# Minibinder mutations against UPF0102 protein COCCU_08905

Target, UPF0102 protein COCCU_08905 from Corynebacterium occultum: MGDQHNRRVMLGKQGEAYTADFYRERGAEIIGRNISYPIGEIDIIAREPDGTCVFIEVKTRSTLDFGGAESVTPAKRRRIRAAAARWLGERSGPAKAGVNIRFDVMLLVSNQQGGFHIDLIEGI

Starting minibinder, the first parent sequence: QVVTMDIYLPDEGDLSISFEARLLGDRVPINVEINDQSMLFFVDIKELLKNKESVIKDVFKKVKDYISKDIFFKYFSQFLDKVIKELGLEKYN

Predicted complex (target, then binder):
């Protein structure tokens, strides 16, 4: 039966939606979702009121047991940075004047009451 | 392939500088990070080879509030030389 697969897909979609709302409530506009290239992936792209483009990876889990703190590795940083450069390059002409950027990781752990416990790692 | 340069200047108010570049088609996206401010610039390879100083001036106009001209020109010029060498950009002449 595909029920466990469907639950994982729905949890991921809920985590993404929660994250998008989180940034919107802080004043950002969501300007991209689910960007995938061979060189890397970006779950959400948000523009903050000051013009900063934030590239966000969302990780959603259904349990509080992480097996230890999840770290941001140099390889992960390289992949999202490569994807971000490509995404911005596709939308910018040669005369683009420079864009303030940031990379965030949002870790969401589903609780029993329809919400999430969040752990946000900003910058880098 | 990524080219990087990281500089820390404690005597300049704990100034932290990080440059990162990679090749993307006929352009070089360059990330310039000064303390907690990060900007991404797209630099044309042929323009970089033809007039490196013009590229430095154009980028400086956007970061001048965060770094002095002397410090930026010194280190960014060194970085661009490293980029040209390590990414093999001379073949685009």
């Amino acid at each position: 039966m595909g029920d466990q697969h469907n639950r994982r897909v729905m949890l991921g979609k809920q985590g993404e939606a929660y994250t998008a709302d989180f940034y919107r409530e802080r004043g950002a506009e969501i300007i991209g979702r689910n960007i995938s290239y061979p060189i890397g992936e970006i779950d959400i792209i948000a523009r903050e009121p000051d013009g900063t483009c934030v590239f966000i990876e969302v990780k959603t889990r259904s349990t509080l047991d992480f097996g230890g703190a999840e770290s941001v590795t140099p390889a992960k940083r390289r992949r999202i940075r490569a994807a971000a450069a490509r995404w911005l390059g596709e939308r910018s002409g040669p005369a683009k004047a420079g864009v303030n950027i940031r990379f965030d990781v949002m870790l969401l752990v589903s609780n029993q009451q329809g919400g999430f416990h969040i752990d946000l790692i900003e910058g880098i | 392939q990524v080219v990087t340069m990281d500089i820390y200047l404690p005597d300049e108010g704990d100034l932290s500088i990080s440059f990162e570049a990679r090749l993307l088609g006929d352009r070089v996206p360059i990330n310039v990070e000064i303390n907690d401010q990060s900007m991404l610039f797209f630099v044309d390879i042929k323009e970089l080879l033809k007039n490196k100083e013009s590229v430095i001036k154009d980028v400086f106009k956007k970061v001048k509030d965060y770094i002095s001209k002397d410090i930026f020109f010194k280190y960014f010029s060194q970085f661009l030389d490293k980029v040209i060498k390590e990414l093999g950009l001379e073949k685009y002449n």

All structures and binding effects described here are computed predictions; none has been measured.

## Trial 1: Lys62Leu

Against the parent sequence, Lys62Leu is predicted to be deleterious. Residue 62 lies on the binder's second helix, where the lysine rests against the target's Ala97 in a loop. With leucine there, the model no longer settles on a trustworthy arrangement of the complex, so no replacement contacts can be read. The mutation trades a long charged side chain for a greasy one, and losing that charge may be part of the problem. The parent sequence keeps Lys62.

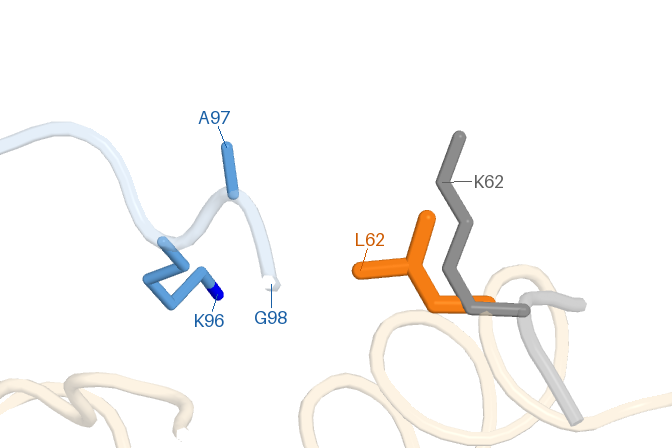
Close-up of Lys62Leu near the target's Lys96, Ala97 and Gly98, with the old side chain in gray, the new one in orange and the target's residues in blue. Only one of the repeated predictions is pictured each time, with dashes for its possible hydrogen bonds; only those that persist from model to model count as bonds in the text.

## Trial 2: Ser38Glu

Ser38Glu is predicted to be strongly beneficial and becomes part of the parent sequence. Position 38 is on the binder's fourth strand, paired backbone to backbone with the target's Ile101 and packed against it. Glutamate keeps both interactions, adds packing on the target's Phe103 and forms a salt bridge with the target's Arg81. Elsewhere, the binder's Asn31 now packs on Arg81 too. The likeliest reason for the gain is charge: an acidic side chain can answer the arginine, while a short neutral serine cannot.

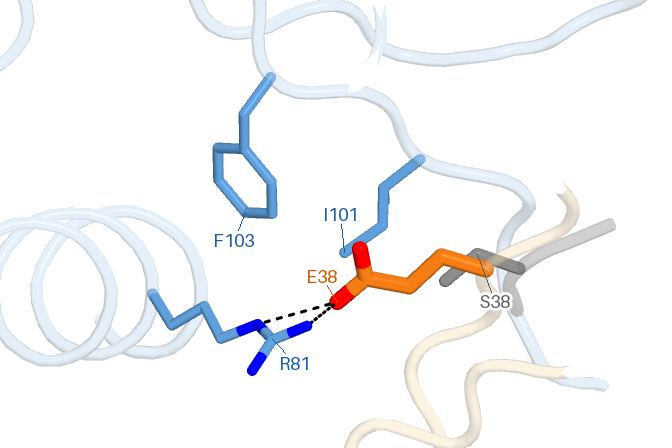
Close-up of Ser38Glu with the target's Arg81, Ile101 and Phe103.

## Trial 3: Arg27Lys

Arg27Lys is predicted to be neutral, so the parent sequence stays unchanged. On the binder's third strand, the Arg27 side chain hydrogen-bonds to the backbone of the target's Gly89. Lysine, also positively charged, makes no lasting contact with the target. The model also loses salt bridges from the binder's Glu20 and Glu33 to the target's Arg81, along with Asn31's packing on that arginine. The contacts do not explain why these losses come at so little predicted cost.

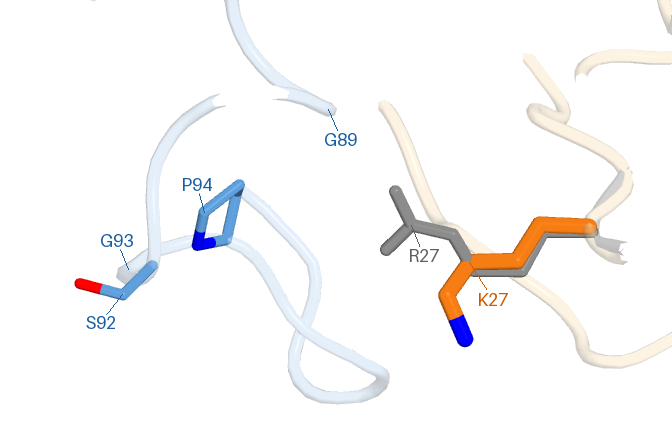
Close-up of Arg27Lys near the target's Gly89, Ser92, Gly93 and Pro94.

## Trial 4: Phe42Met

Phe42Met is predicted to be deleterious, and phenylalanine is retained. Phe42, on the fourth strand, packs against Ala85, Leu88 and Gly89 on a target helix. Methionine leaves that group and instead packs on the target's Ala95, with a backbone-to-backbone hydrogen bond to the same residue. Contacts from the binder's Glu20, Arg22 and Asn31 to the target's Arg78 and Arg81 region also disappear. Losing the broad aromatic ring from this nonpolar patch is a plausible reason for the decline.

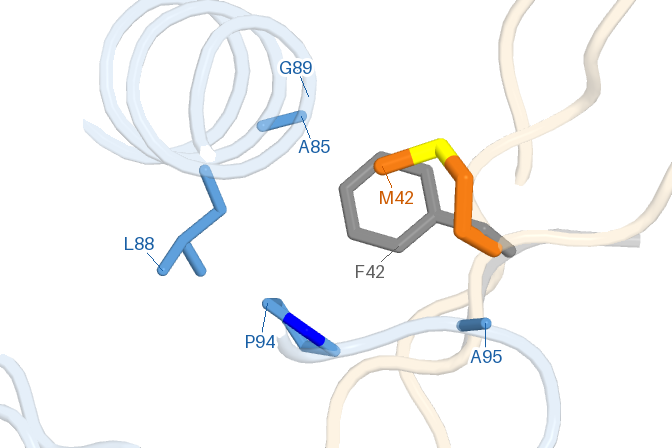
Close-up of Phe42Met with the target's Ala85, Leu88, Gly89, Pro94 and Ala95.

## Trial 5: Arg22Ala

Arg22Ala is predicted to be strongly deleterious, and the parent sequence stands. Arg22 sits in a binder loop, where its side chain hydrogen-bonds to the backbone of the target's Arg78 and packs on Arg81 and Ala82. Alanine makes no steady contact with the target. The binder's Glu20, Glu33 and Asn31 also let go of Arg81. Alanine is probably too short to span the space that arginine fills, and it has no polar group to replace the hydrogen bond.

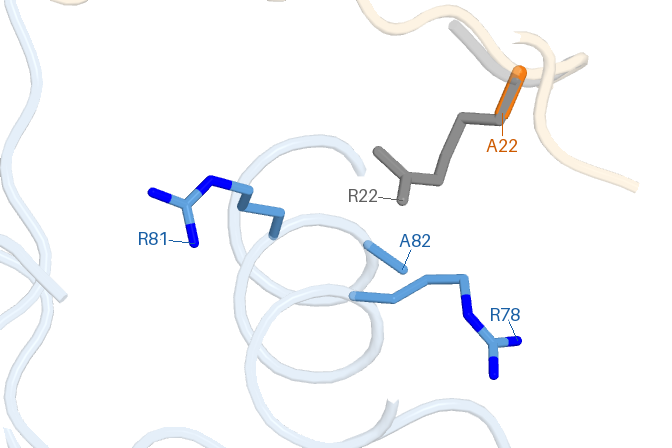
Close-up of Arg22Ala with the target's Arg78, Arg81 and Ala82.

## Trial 6: Arg22Met

At the same loop position, Arg22Met is predicted to be deleterious, so arginine remains. Methionine still packs on the target's Ala82, but the hydrogen bond to the backbone of Arg78 and the packing on Arg81 are gone. The same three neighboring contacts to Arg81, from the binder's Glu20, Asn31 and Glu33, are lost as well. Length and nonpolar surface seem not to be enough here; methionine's inability to make arginine's polar contacts may account for the difference.

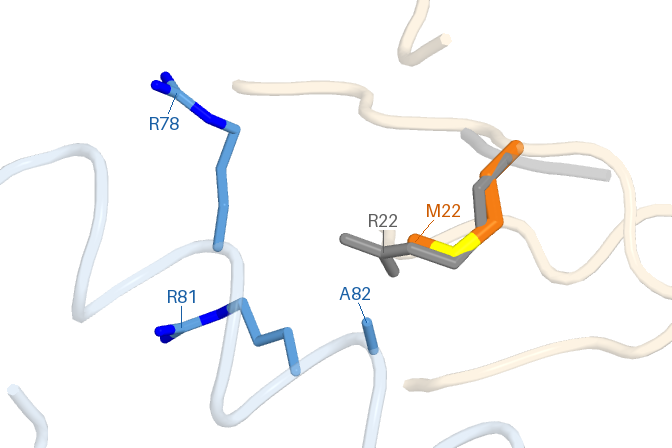
Close-up of Arg22Met with the target's Arg78, Arg81 and Ala82.

## Trial 7: Glu20Pro

Glu20Pro is predicted to be deleterious and is not carried forward. Glu20, on the binder's second strand, forms a salt bridge with the target's Arg81. Proline only packs against that arginine. Nearby, the binder's Ala21 gains packing on the target's Ala82, while Arg22 loses its contacts with Arg78, Arg81 and Ala82. Proline carries no charge to pair with Arg81, which may contribute, but the disturbance at Arg22 could matter just as much.

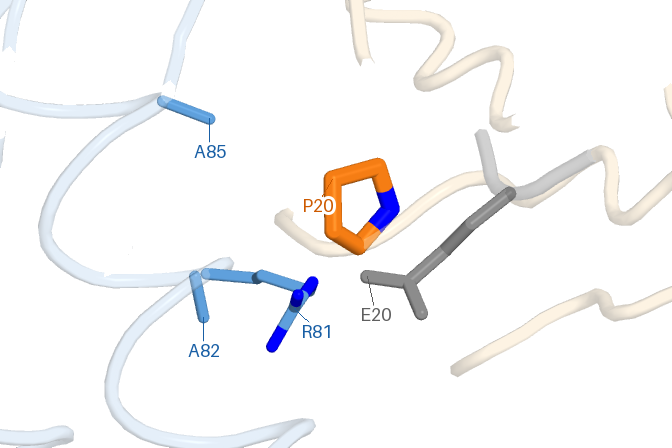
Close-up of Glu20Pro, with the old binder laid onto the new pose, near the target's Arg81, Ala82 and Ala85.

## Trial 8: Leu40Phe

Leu40Phe is predicted to be strongly deleterious, leaving the parent sequence as it was. Leu40 is on the fourth strand, packed on the target's Ala85, Leu88 and Ile101 and paired backbone to backbone with Val99. Phenylalanine keeps all of this and adds packing on Val99, while the binder's Leu24 reaches the target's Arg86. Contacts to Arg81 from the binder's Glu20, Asn31 and Glu33 are lost. Since the direct contacts survive, the larger ring may simply be too bulky for a spot that suits leucine.

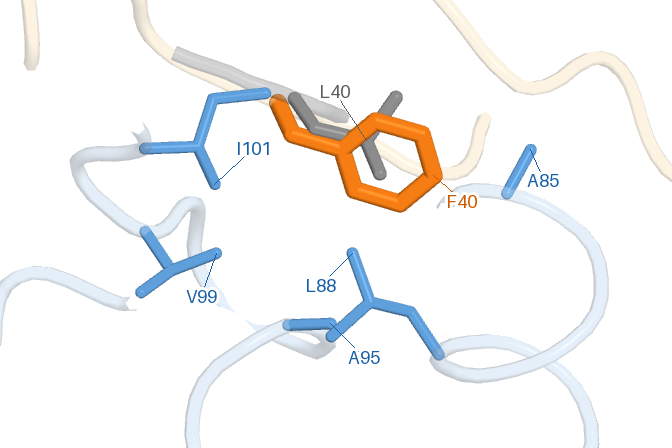
Close-up of Leu40Phe with the target's Ala85, Leu88, Ala95, Val99 and Ile101.

## Trial 9: Pro29Leu

Pro29Leu is predicted to be strongly deleterious, so proline stays. Pro29 lies on the third strand and packs on the target's Ala85. After the change to leucine, the model gives no reliable placement of the partners, and the new side chain's contacts cannot be interpreted. Leucine is larger and more flexible than proline, and its extra bulk may be hard to accommodate beside Ala85.

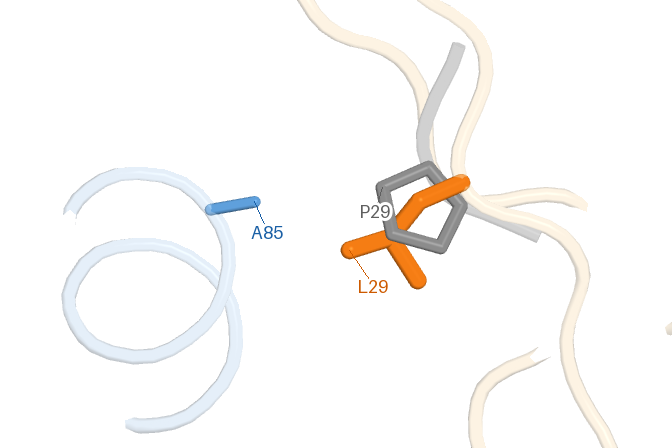
Close-up of Pro29Leu near the target's Ala85.

## Trial 10: Phe42Tyr

Phe42Tyr is predicted to be deleterious, and the parent sequence keeps phenylalanine. Tyrosine packs on the same target residues, Ala85, Leu88 and Gly89, and its side chain adds hydrogen bonds to the backbones of Ala85 and Gly89. Those apparent gains do not translate into a better prediction. One possible reason is the cost of placing a polar hydroxyl group in a largely nonpolar patch.

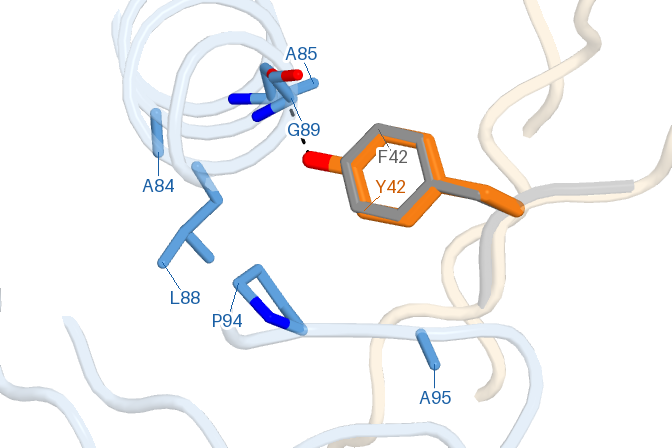
Close-up of Phe42Tyr with the target's Ala84, Ala85, Leu88, Gly89, Pro94 and Ala95.

## Trial 11: Val2Pro

Val2Pro is predicted to be neutral and is not adopted. Val2 sits in a loop near the start of the binder and packs on the target's Arg78. Proline does the same, although the salt bridge between the binder's Glu20 and the target's Arg81 drops out. Both side chains are small and nonpolar, which may be why the exchange matters little.

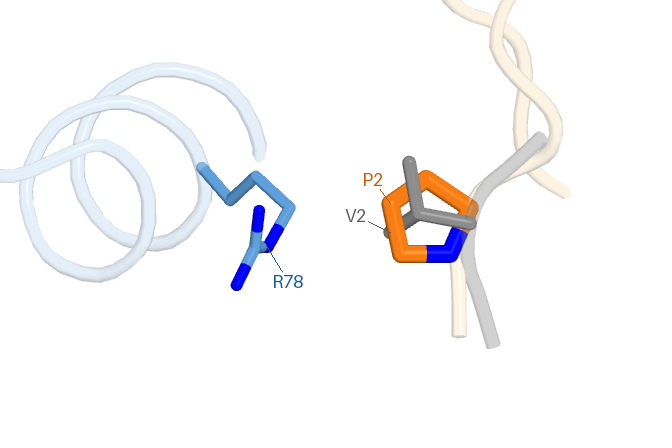
Close-up of Val2Pro near the target's Arg78.

## Trial 12: Phe42Trp

Phe42Trp is predicted to be deleterious, so Phe42 remains in place. Tryptophan keeps the packing on the target's Ala85, Leu88 and Gly89, and the binder's Leu24 gains contact with Arg86. On the other side of the balance, the binder's Glu20, Arg22 and Asn31 lose their contacts with Arg81. Tryptophan's larger ring system may fit this patch less comfortably than phenylalanine's.

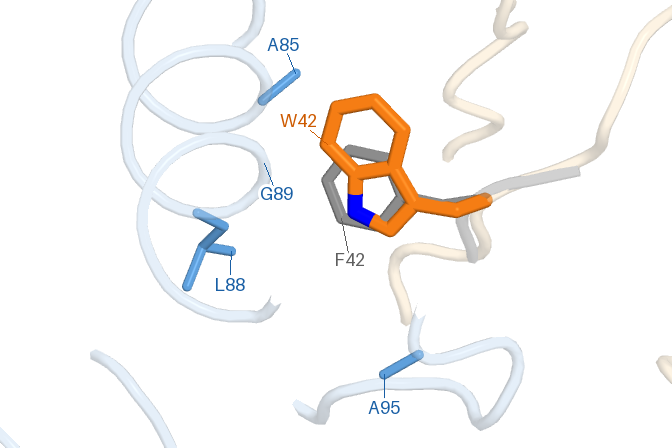
Close-up of Phe42Trp with the target's Ala85, Leu88, Gly89 and Ala95.

## Trial 13: Pro29Ala

Pro29Ala is predicted to be neutral, and the parent sequence still carries proline. Alanine makes only slight contact with the target's Ala85, where proline packs more fully. Elsewhere, the binder's Leu24 gains packing on Arg86 and Phe42 on Ser92. A small nonpolar side chain appears sufficient at position 29, which would fit the trouble seen with the larger leucine.

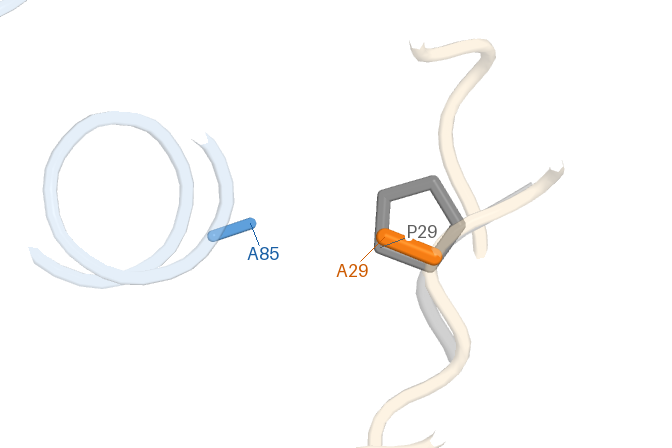
Close-up of Pro29Ala near the target's Ala85.

## Trial 14: Val63Asn

Val63Asn is predicted to be beneficial and joins Ser38Glu in the parent sequence. Residue 63 is on the second helix and has no steady contact with the target, either as valine or as asparagine. The model even loses the contacts to Arg81 from the binder's Glu20, Asn31 and Glu33. The contacts therefore do not explain the gain. Any effect would have to be indirect, perhaps through the binder itself, where a polar side chain replaces a nonpolar one.

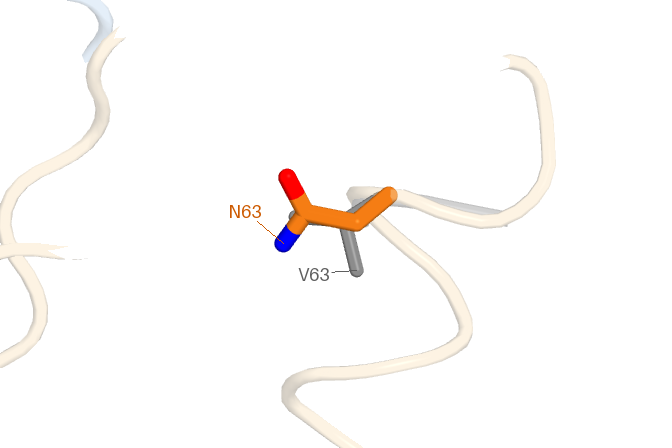
Close-up of Val63Asn, with no target residue close enough to be drawn.

## Trial 15: Asn31Phe

Asn31Phe is predicted to be neutral, so asparagine is kept. On the third strand, Asn31 now makes only slight contact with the target's Arg81, Ile101 and Phe103. Phenylalanine packs on all three and on Ala85. The binder's Glu20 regains its salt bridge with Arg81, and Arg27 packs on Gly89, but Val2 loses Arg78 and Glu38 loses its packing on Phe103. These offsetting changes may leave little net benefit from the larger aromatic surface.

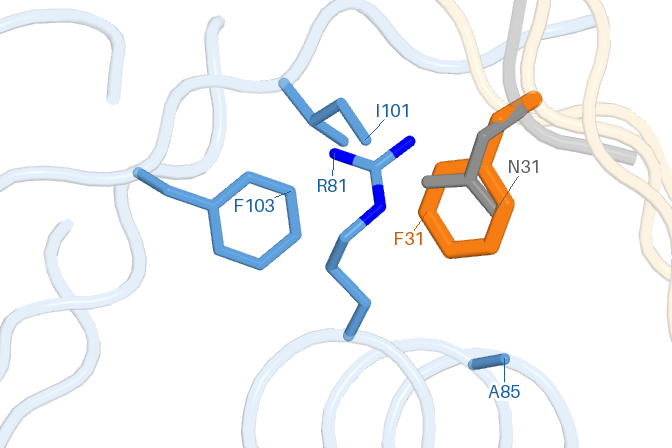
Close-up of Asn31Phe with the target's Arg81, Ala85, Ile101 and Phe103.

## Trial 16: Arg22Lys

Arg22Lys is predicted to be strongly deleterious, and arginine stays in the parent sequence. In the current model, Arg22 packs on the target's Ala82; lysine scarcely meets it. Positive charge alone therefore seems insufficient in this loop. Arginine's larger, flatter end group may provide packing that lysine cannot.

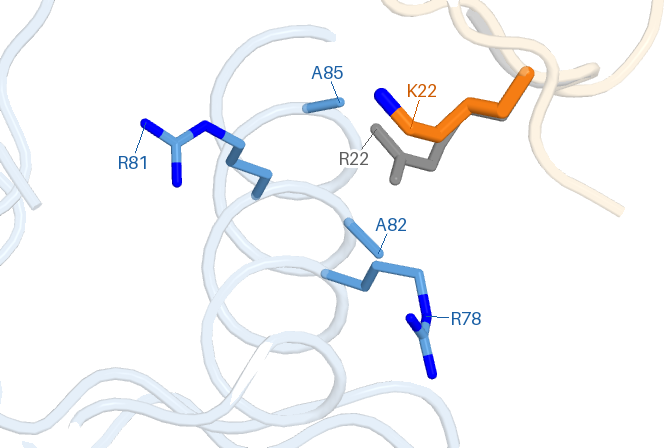
Close-up of Arg22Lys with the target's Arg78, Arg81, Ala82 and Ala85.

## Trial 17: Ser54Gln

Ser54Gln is predicted to be neutral and is left out. Position 54 is on the second helix, and neither serine nor glutamine makes a steady contact with the target. Both are polar and uncharged, so a small effect away from the interface is unsurprising.

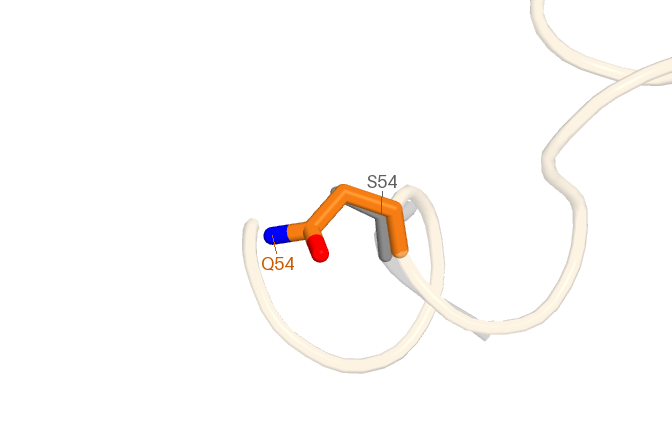
Close-up of Ser54Gln, with no target residue close enough to be drawn.

## Trial 18: Arg22Met

Arg22Met, now tested alongside Val63Asn, is predicted to be strongly deleterious, so Arg22 is retained. Both arginine and methionine pack on the target's Ala82 in this background, and no other contact change stands out. The contacts do not account for the size of the decline, though the loss of arginine's positive charge may contribute.

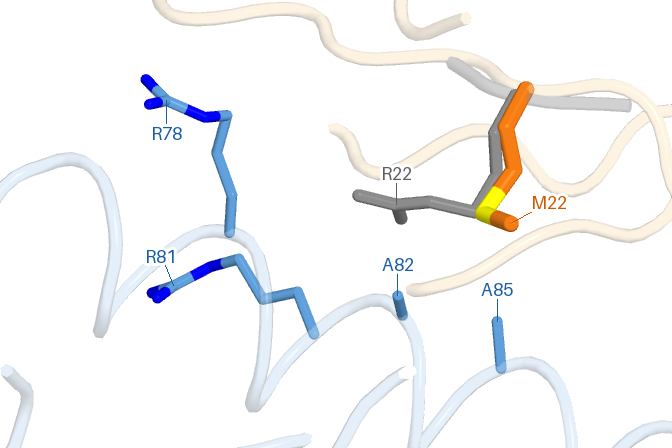
Close-up of Arg22Met with the target's Arg78, Arg81, Ala82 and Ala85.

## Trial 19: Glu38Gln

Glu38Gln is predicted to be deleterious, and glutamate remains. Glutamine preserves the backbone pairing with the target's Ile101 and the packing on Ile101 and Phe103, but loses the salt bridge with Arg81. The binder's Glu20 and Glu33 form salt bridges with that arginine instead, and Leu24 packs on Arg86, while Val2 leaves Arg78. Since glutamine is close in size to glutamate, the missing negative charge at position 38 is the likeliest reason.

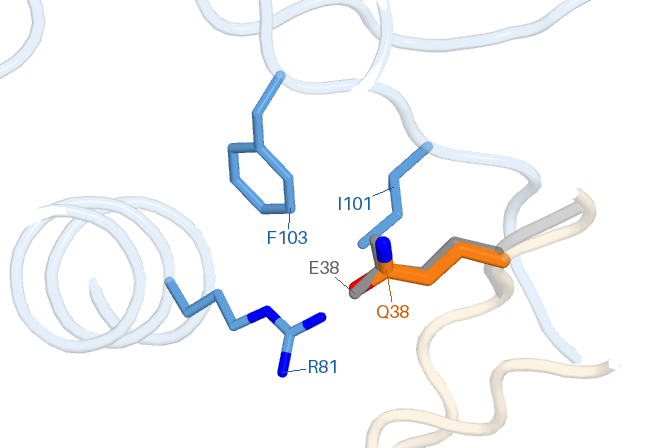
Close-up of Glu38Gln with the target's Arg81, Ile101 and Phe103.

## The best design

The best design overall carries Ser38Glu + Val63Asn and is predicted to be a far better binder than the starting sequence.

Final minibinder: QVVTMDIYLPDEGDLSISFEARLLGDRVPINVEINDQEMLFFVDIKELLKNKESVIKDVFKKNKDYISKDIFFKYFSQFLDKVIKELGLEKYN

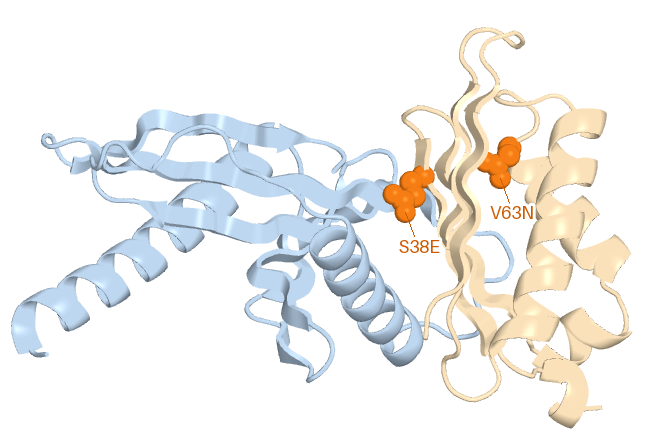
The whole final complex, with the target in pale blue, the binder in pale orange and the side chains that differ from the start as orange spheres.

## What this target wants from a binder

The predictions favor a fourth binder strand that pairs with the target's Val99 and Ile101 while its side chains meet the neighboring helix. Position 38 calls for an acidic side chain facing Arg81: glutamate improves on serine, and neutral glutamine falls short of glutamate. Position 42 favors phenylalanine against Ala85, Leu88 and Gly89, since methionine, tyrosine and tryptophan all fare worse. Leucine suits position 40, where the bulkier phenylalanine is strongly disfavored.

Arginine is the best choice tried at position 22; alanine, lysine and methionine all lose ground. Position 29 accepts proline or alanine but not leucine, which suggests keeping it small. Lysine is preferred to leucine at position 62, though that rests on one comparison. Proline is best avoided at position 20, but it is unclear whether the lost charge or the disturbed neighbors matter more.

Positions 2, 27, 31 and 54 tolerate the single changes tried. Asparagine at position 63 helps for reasons the contacts do not show. Extra contacts are no guarantee either: several mutations gain them without any predicted benefit. What the predictions favor is matching charge at Arg81, well-sized nonpolar side chains along the helix, and restraint with bulk.